Antibody variants against an Actinomycetota CoA-binding domain protein

The target was a CoA-binding domain-containing protein from Actinomycetota, and the sequence used may represent just one domain of it.

Target sequence: MATTDEVVEQILNTYDTITVVGASANPSKAAHDVPAFMQERGWRIIPVNPHSDEIVGEKVHRTLADVPEQVGLVDVFRPSADTPEIARQAVAAGATALWLQLGIASDEARAIAEEAGLLYVEDRCLIIEQRRTGIVVTGR

The site was a largely helical surface, bordered by loops, that mixed charged and hydrophobic side chains. The binder was an antibody Fv, comprising the variable domains of a heavy chain (HC) and a light chain (LC).

Starting design: VH: EVQLVQSGAEVKKPGSSVKVSCKASGYTFTDYNIHWVRQAPGQGLEWIGEIVTYNGNTKYNQKFKDRATLTVDKSTSTAYMELSSLRSEDTAVYYCAREFFNYYTFALDVWGQGTLVTVSS VL: DIQMTQSPSSVSASVGDRVTITCKASQSVLSWLAWYQQKPGKSPKLLIYKGNNLGSGVPSRFSDSGSGTDFTLTISSLQPEDFATYFCQQLRYTPLTFGGGTKVEIK

Structure prediction before any mutation:
């Protein structure tokens, strides 16, 4: 059984694009700062949010289903109670990894993601893990 | 009880190299990155670079990219900074500092005592 | 490189005074800024990072405010041990540049 740290490292090494569900245009929010930080280090950001038009300089899509390209890593900034449905949407969109940010965890979301074969991380911050591991975006 | 202890002061001639050590204690060395910062006499602080202690990955201030080398020895919990092709303007106190991070931010929370490197003919 | 313009370069103040130091970034650093204190002959000490997170052992008279490009460190009531030089550092873009420093001196 892979440890959480091993799954984190696999995700950071595998994906060059992060689809962010619950991204925010408000620069005082983690849902803005984490995507901005990762973008500056070469990850491409696809924001998903029901309201904003542009986040971190990228066009915002209303839902995961609206993303016009293959979805790989889904990064979630939504309350834990919303995450089982988001996990189902990620599976339906063809995602291969699901990451719930710091303070966000769900046994149900984990079961949905893992049963469908997704890499799964919860209660971890992408910035913290990138800084700890030093992993750089591959091929970019 | 977290500490970074640096090697002693050095006097060097122009064109030579210096290697400063930074020994960590009181925490798990590979969990926190190490930064190097220098301060010329009467001047401000200048960031040299950082090293990820977990895997040895480095990032340098472009000003130093061709002359600075950051390394770690995990077995001794020690970081090293080597600066080559020394010039008189490299005279400074060199600090190592530990990167502390939490949710969505980081800072340099523990600093070594500093190592004076004097470059003179 | 991000220019961090710190002002004033020095301030003379008395014990009990409110002291305000500003730091301006040449472009947005979001909230990724830290403040350090340095006493003569000593290494820097972390004071505050992101949104009033105090460093270890730092008294509550120190506070910060701001985001984006404009940041302020405030000492609400200056104490004798606060006479030092203060530096900001931006943490968004490498090189992780520092402000030029503000020396706080006894009046």
């Amino acid at each position: 059984m892979a440890t959480t740290d091993e799954v984190v490292e696999q995700i950071l090494n595998t994906y060059d694009t992060i689809t962010v569900v619950g991204a925010s245009a408000n620069p005082s929010k983690a849902a803005h700062d984490v995507p901005a930080f990762m973008q500056e280090r070469g990850w491409r950001i696809i924001p998903v949010n029901p309201h904003s038009d542009e986040i971190v300089g990228e066009k915002v899509h209303r839902t995961l289903a609206d993303v016009p390209e293959q979805v790989g890593l889904v990064d979630v900034f939504r309350p834990s109670a919303d995450t089982p449905e988001i996990a189902r949407q990620a599976v339906a969109a063809g995602a291969t990894a699901l990451w719930l940010q710091l303070g966000i965890a769900s046994d149900e979301a984990r079961a949905i993601a893992e049963e469908a074969g997704l890499l799964y991380v919860e209660d971890r911050c992408l910035i913290i893990e990138q800084r700890r591991t030093g992993i750089v975006v591959t091929g970019r | 009880e977290v500490q970074l202890v640096q090697s002693g002061a050095e006097v060097k001639k122009p064109g030579s190299s210096v290697k400063v050590s930074c020994k960590a204690s009181g925490y798990t060395f590979t969990d926190y990155n190490i930064h190097w910062v220098r301060q010329a006499p009467g001047q401000g602080l200048e960031w040299i670079g950082e090293i990820v202690t977990y895997n040895g990955n480095t990032k340098y201030n472009q000003k130093f990219k061709d002359r600075a080398t950051l390394t770690v020895d995990k077995s001794t919990s020690t970081a090293y900074m080597e600066l080559s092709s020394l010039r008189s303007e490299d005279t400074a106190v060199y600090y190592c500092a530990r990167e502390f991070f939490n949710y969505y931010t980081f800072a340099l929370d523990v600093w070594g005592q500093g190592t004076l490197v004097t470059v003179s003919s | 490189d991000i220019q961090m313009t710190q002002s004033p370069s020095s301030v003379s103040a008395s014990v009990g005074d409110r002291v305000t130091i500003t730091c301006k970034a040449s472009q947005s650093v979001l909230s990724w800024l830290a403040w350090y204190q340095q006493k003569p002959g000593k290494s820097p000490k972390l004071l505050i990072y992101k949104g009033n997170n105090l460093g270890s052992g730092v008294p509550s008279r120190f506070s910060d405010s701001g985001s984006g490009t404009d940041f302020t460190l405030t000492i609400s009531s200056l104490q004798p041990e606060d006479f030092a030089t203060y530096f900001c550092q931006q943490l968004r873009y490498t090189p992780l540049t520092f402000g030029g420093g503000t020396k706080v001196e006894i009046k």

Most of the site came from two stretches of the target, Ser28 to Arg41 and Cys125 to Ile135. Below, binder residues always carry HC or LC, and residues without either label belong to the target. Numbering runs sequentially along each chain and follows no antibody scheme. All structures and binding outcomes were computed predictions, and none was measured experimentally. A script made each trial's edits on the best design so far, called the parent.

Trial 1. HC F106D replaced an aromatic ring in CDR-H3 with a short acid. The starting design could not be placed reliably on the target, so the phenylalanine had no assignable partners. The variant ranked lower and was set aside. Its placement was also uncertain, leaving no contacts to explain the result.

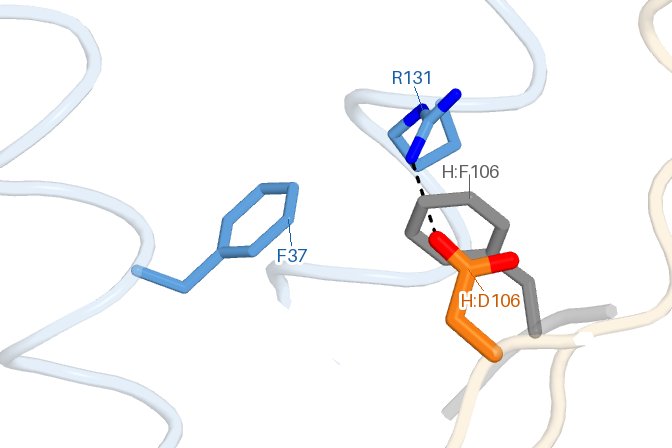
HC F106D is shown with target Phe37 and Arg131, with the old side chain in gray, the new one in orange and target residues in blue. Dashes in these pictures mark polar contacts in a single prediction; the text goes by what most predictions agree on, which may be fewer bonds.

Trial 2. HC E50Y exchanged an acid in CDR-H2 for a large aromatic residue, again with no trustworthy picture of what the old side chain touched. The result was a predicted loss, and the parent was kept. The model settled on no dependable arrangement for this complex either, so the cause remained unknown.

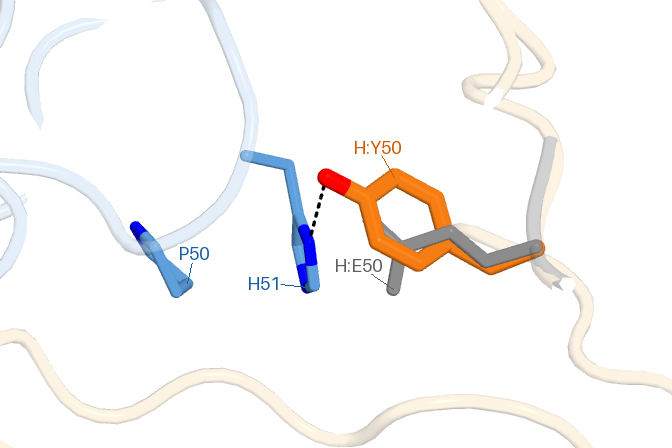
HC E50Y is shown with target Pro50 and His51, with the parent superimposed on the variant's pose.

Trial 3. HC V52D put a negative charge in place of a small hydrophobic CDR-H2 residue whose contacts were likewise undefined. This design ranked below the parent and was dropped. Its position on the target was too uncertain to support a structural explanation.

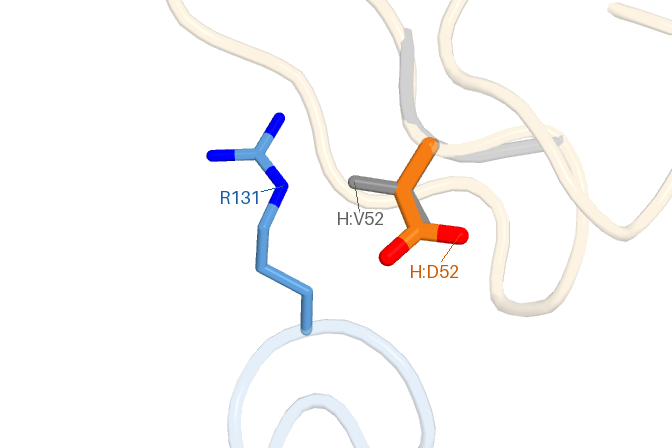
HC V52D appears with target Arg131, with the parent overlaid on the variant's pose.

Trial 4. LC Y93H swapped a CDR-L3 tyrosine, which had no reliably modelled partner, for a smaller, more polar ring. The predicted gain was large, and the variant became the parent. The antibody now took a defined position, with LC His93 lying against Glu40 and hydrogen bonding to it. A smaller side chain may have fitted more easily beside this helix, although without a dependable earlier structure it was unclear what had held the tyrosine version back.

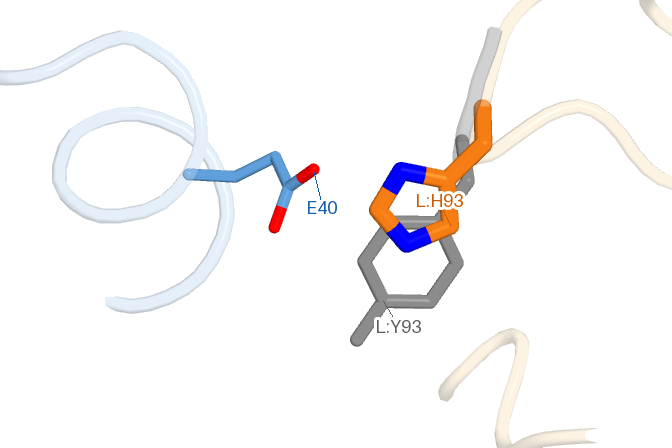
LC Y93H is shown beside target Glu40.

Trial 5. LC R92F changed the neighbouring CDR-L3 residue, an arginine that formed a salt bridge with Glu40, to phenylalanine. The design ranked far higher, and the edit was carried forward. The new ring rested on Ala36, Phe37 and Glu40, and the residue made a backbone hydrogen bond to Arg41. Elsewhere, HC Val52 came against Thr133 and HC Phe106 against Arg131, while HC Tyr103 left Ala30 and LC Trp32 left Asp33. The likely reason was that Ala36 and Phe37 offered a nonpolar patch, and covering it was worth more than an ion pair with the adjacent glutamate.

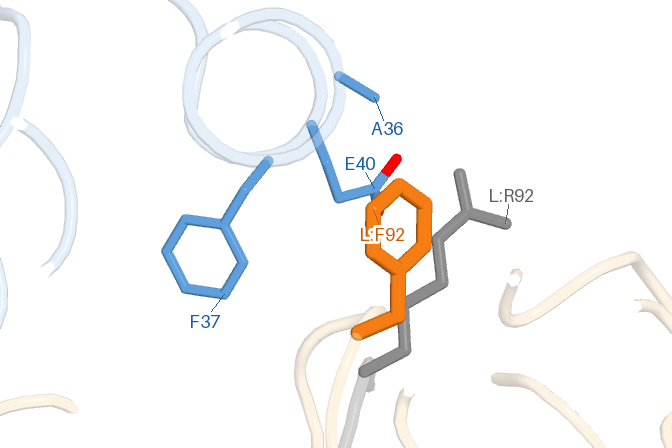
LC R92F is shown with target Ala36, Phe37 and Glu40.

Trial 6. HC E99Y placed a tyrosine in CDR-H3 where a glutamate had been salt-bridged to Arg131. A large predicted loss followed, so the glutamate stayed. The variant could no longer be positioned with confidence. This suggested that the complex depended on pairing Arg131 with an acid here, that there was no room for an aromatic ring, or both.

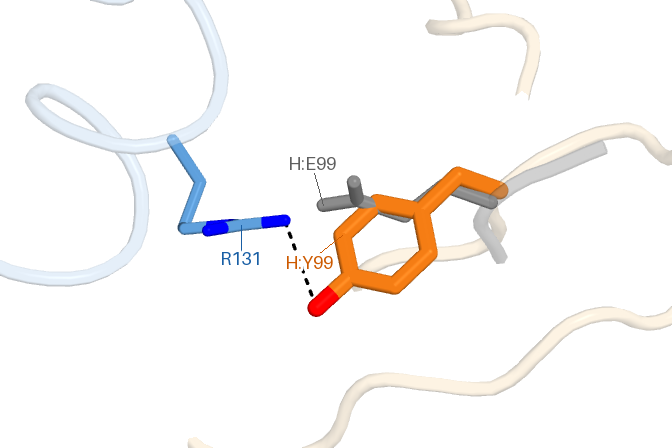
HC E99Y is drawn with target Arg131.

Trial 7. HC E50M replaced the CDR-H2 glutamate, which also formed a salt bridge with Arg131, with an uncharged side chain of similar length. The ranking was essentially unchanged, and the parent was retained. HC Met50 only grazed the arginine. The salt bridge from this position therefore seemed dispensable, perhaps because HC Glu99 was still there to balance the charge.

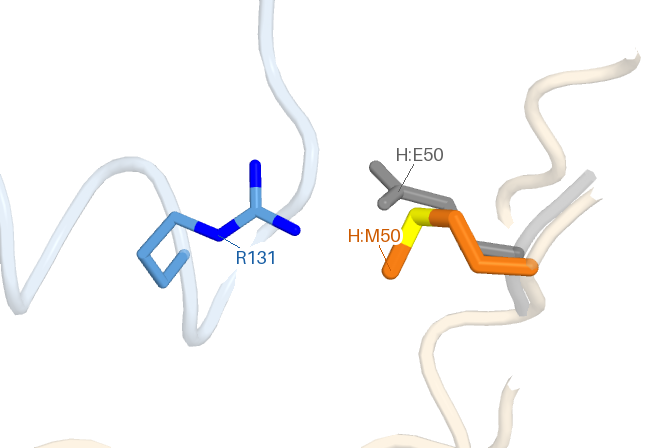
HC E50M is shown beside target Arg131.

Trial 8. LC H93V substituted a small branched hydrocarbon for the histidine that touched and hydrogen bonded to Glu40. The variant came out about level with the parent and was not adopted. LC Val93 still leaned on Glu40, though its side chain could make no hydrogen bond. The gain in trial 4 thus probably owed more to replacing tyrosine with something compact than to that particular bond.

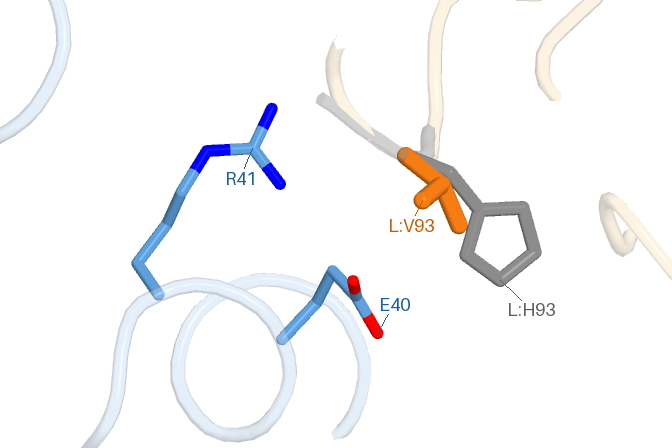
LC H93V appears with target Glu40 and Arg41.

Trial 9. HC E50D and LC L91D were made together. The first shortened an acid paired with Arg131, and the second put a charge in place of a CDR-L3 leucine that only brushed Phe37 and Arg41. The pair ranked lower, and neither edit was kept. HC Asp50 had no persistent target contact, whereas LC Asp91 formed a salt bridge with Arg131 and backbone hydrogen bonds to Arg41 and Arg131. HC Tyr54 also settled against Arg132 and Thr133. These added contacts did not account for a loss. Stripping water from a new carboxylate may have cost more than its bonds returned, but neither edit was tested alone.

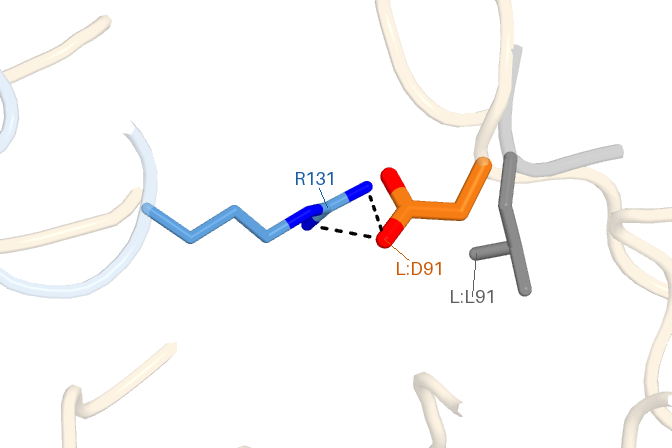
LC L91D is shown with target Arg131.

Trial 10. HC V52A trimmed the CDR-H2 valine that sat against Thr133, while HC F101Y added a hydroxyl to the CDR-H3 ring lying on Ile128 and Arg131. Together they gave a predicted gain, and both passed into the new parent. Each edited residue kept its partners. The additions were nearby, where HC Tyr54 met Thr133 and HC Tyr104 gained a hydrogen bond to Asp33. The two loops may have seated themselves better, though the credit could not be assigned to either edit.

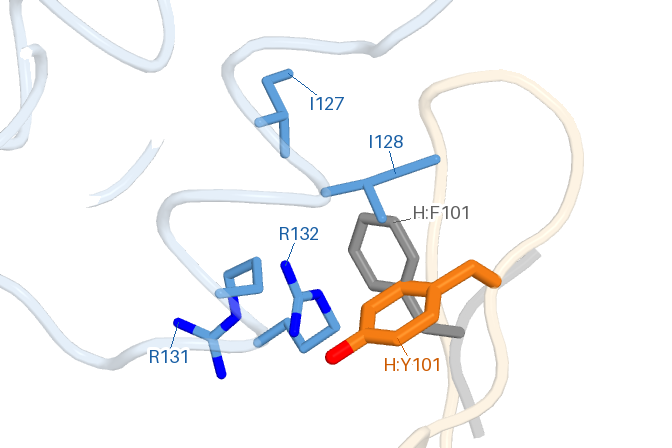
HC F101Y is shown among target Ile127, Ile128, Arg131 and Arg132.

Trial 11. LC F92K returned a positive charge to the position where phenylalanine covered Ala36, Phe37 and Glu40. It ranked lower, and the phenylalanine remained. LC Lys92 kept the backbone hydrogen bond to Arg41 and lay along Glu40, forming a salt bridge, but it no longer covered Ala36 or Phe37. Arginine and lysine had now both paired with Glu40 and both trailed phenylalanine, strengthening the inference that nonpolar contact mattered more here.

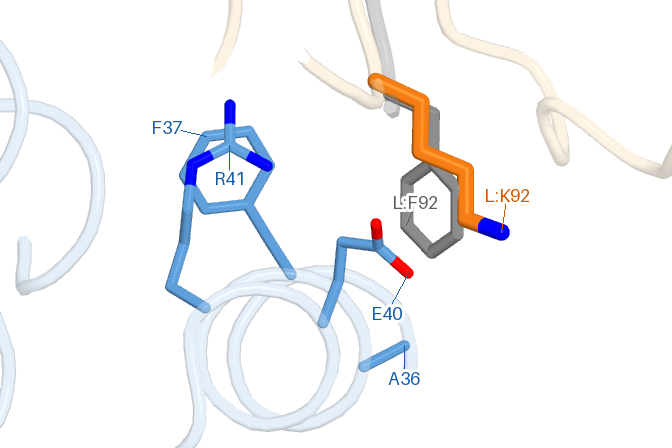
LC F92K is drawn with target Ala36, Phe37, Glu40 and Arg41.

Trial 12. HC E50W introduced a bulky indole in place of the CDR-H2 glutamate paired with Arg131. The prediction hardly moved, so the parent stood. HC Trp50 gave up the salt bridge and rested against Gly134, a contact that may have offered some compensation. Tyrosine had ranked lower at this position in trial 2, but in a parent with no settled placement, so that result did not establish a general objection to aromatic rings.

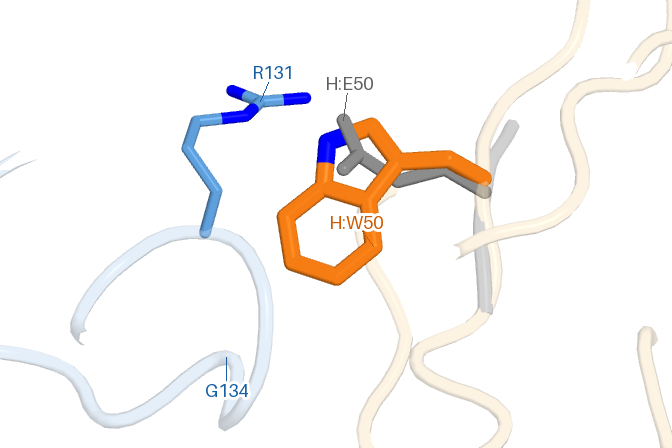
HC E50W appears with target Arg131 and Gly134.

Trial 13. HC N57Q lengthened a CDR-H2 amide that hydrogen bonded to the backbone of Thr133 and touched Gly134. There was no clear predicted gain or loss, and the asparagine was kept. HC Gln57 stayed against Gly134 without the hydrogen bond. That bond apparently contributed little on balance, as can happen when water is able to satisfy the same groups.

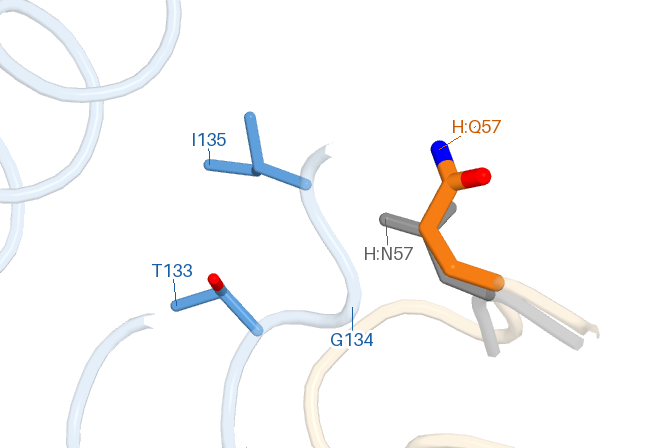
HC N57Q is shown with target Thr133, Gly134 and Ile135.

Trial 14. HC Y101A removed the ring lying on Ile128 and Arg131, and LC L91V shortened the leucine at the fringe of Phe37 and Arg41. The combination brought a predicted loss and was discarded. HC Ala101 made no lasting contact with the target, while LC Val91 showed a backbone hydrogen bond to Arg41. HC Tyr104 also lost both its packing and its hydrogen bond with Asp33. The missing ring could plausibly have both covered the target helix and supported the rest of CDR-H3, although a cost from the LC edit could not be excluded.

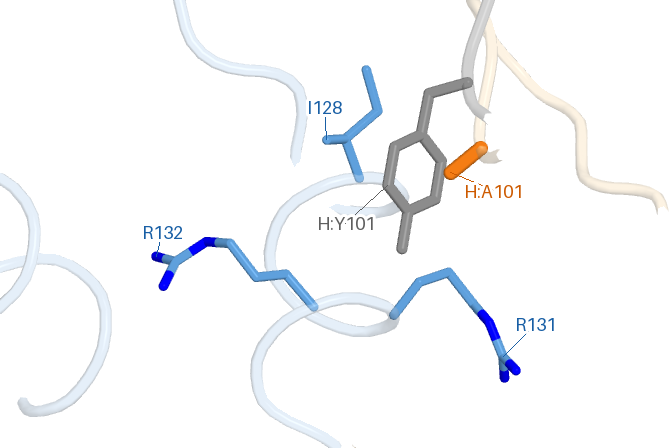
HC Y101A is drawn with target Ile128, Arg131 and Arg132.

Trial 15. HC N55L exchanged another CDR-H2 asparagine, also hydrogen bonded to the Thr133 backbone, for a nonpolar residue of similar size. The two designs ranked about equally, leaving the parent in place. HC Leu55 nestled against Glu9, Thr133 and Ile135. Broader packing seemed to make up for the lost bond, suggesting that this spot accepted either kind of chemistry.

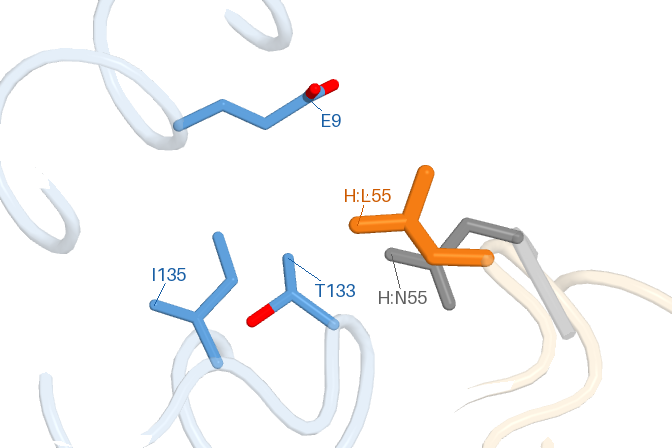
HC N55L is shown with target Glu9, Thr133 and Ile135.

Trial 16. LC T94E put an acid at a CDR-L3 position where threonine made only glancing contact with Arg41. The outcome was a near tie, and the edit was not carried forward. LC Glu94 lay against Arg41 and formed a salt bridge with it. The attraction may have been offset by the cost of desolvating and ordering flexible charged side chains.

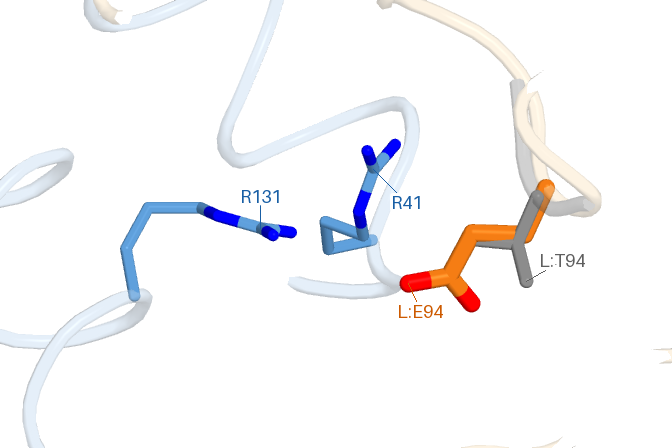
LC T94E appears with target Arg41 and Arg131.

Trial 17. HC Y104K replaced the CDR-H3 tyrosine that covered Ala30, Asp33 and Val34 and hydrogen bonded to Asp33, while LC T94A trimmed the threonine skimming Arg41. The variant ranked far lower, and both edits were rejected. Neither new residue held a stable contact with the target, even though lysine might have been expected to pair with Asp33. Losing the tyrosine's broad contact seemed the likelier cause, given how little the threonine touched, but the two edits were not separated.

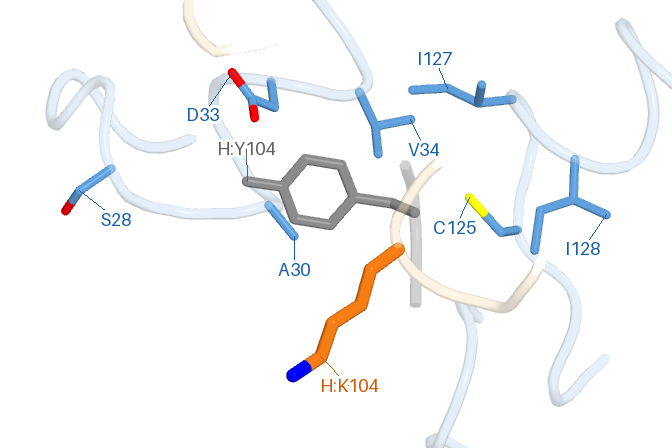
HC Y104K is shown with target Ser28, Ala30, Asp33, Val34, Cys125, Ile127 and Ile128.

The best design overall was the one from trial 10, carrying HC V52A, HC F101Y, LC R92F and LC Y93H. It ranked far higher than the starting design, and its interface was predicted with confidence.

Final design: VH: EVQLVQSGAEVKKPGSSVKVSCKASGYTFTDYNIHWVRQAPGQGLEWIGEIATYNGNTKYNQKFKDRATLTVDKSTSTAYMELSSLRSEDTAVYYCAREFYNYYTFALDVWGQGTLVTVSS VL: DIQMTQSPSSVSASVGDRVTITCKASQSVLSWLAWYQQKPGKSPKLLIYKGNNLGSGVPSRFSDSGSGTDFTLTISSLQPEDFATYFCQQLFHTPLTFGGGTKVEIK

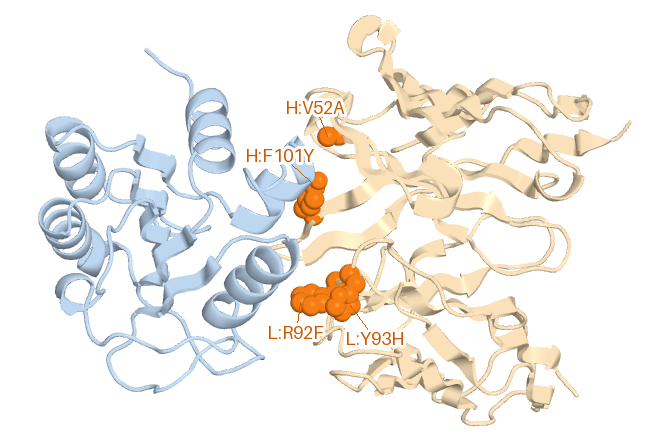
The whole final complex is shown with the target in pale blue, the binder in pale orange and the side chains that differ from the start as orange spheres.

On the helix bearing Ala36, Phe37 and Glu40, the predictions favored an aromatic residue at LC position 92 over a positive one, and a compact neighbour at LC position 93, where histidine and valine served about equally. Further along that helix, HC Tyr104 covered Ala30, Asp33 and Val34. LC Lys50 paired with Asp33 and LC Trp32 spanned Phe37 and Ile127, although neither was varied.

On the other stretch, the modelled interface centred on Arg131. The predictions favored keeping HC Glu99 as its charge partner, with the rings of HC Tyr101 and HC Phe106 alongside and HC Asn33 bonded to its backbone. CDR-H2 was more permissive: HC position 50 accepted methionine or tryptophan, HC position 55 leucine and HC position 57 glutamine. Alanine at HC position 52 was favored in combination with HC Tyr101.

The predictions argued against tyrosine at HC position 99 and, on the less direct evidence of paired edits, against removing the rings at HC positions 101 and 104 or placing an acid at LC position 91. An added salt bridge was no guarantee of a higher rank. Overall, they favored a binder that covered the target's nonpolar helical patches with aromatic side chains and met Arg131 with a well-placed acid.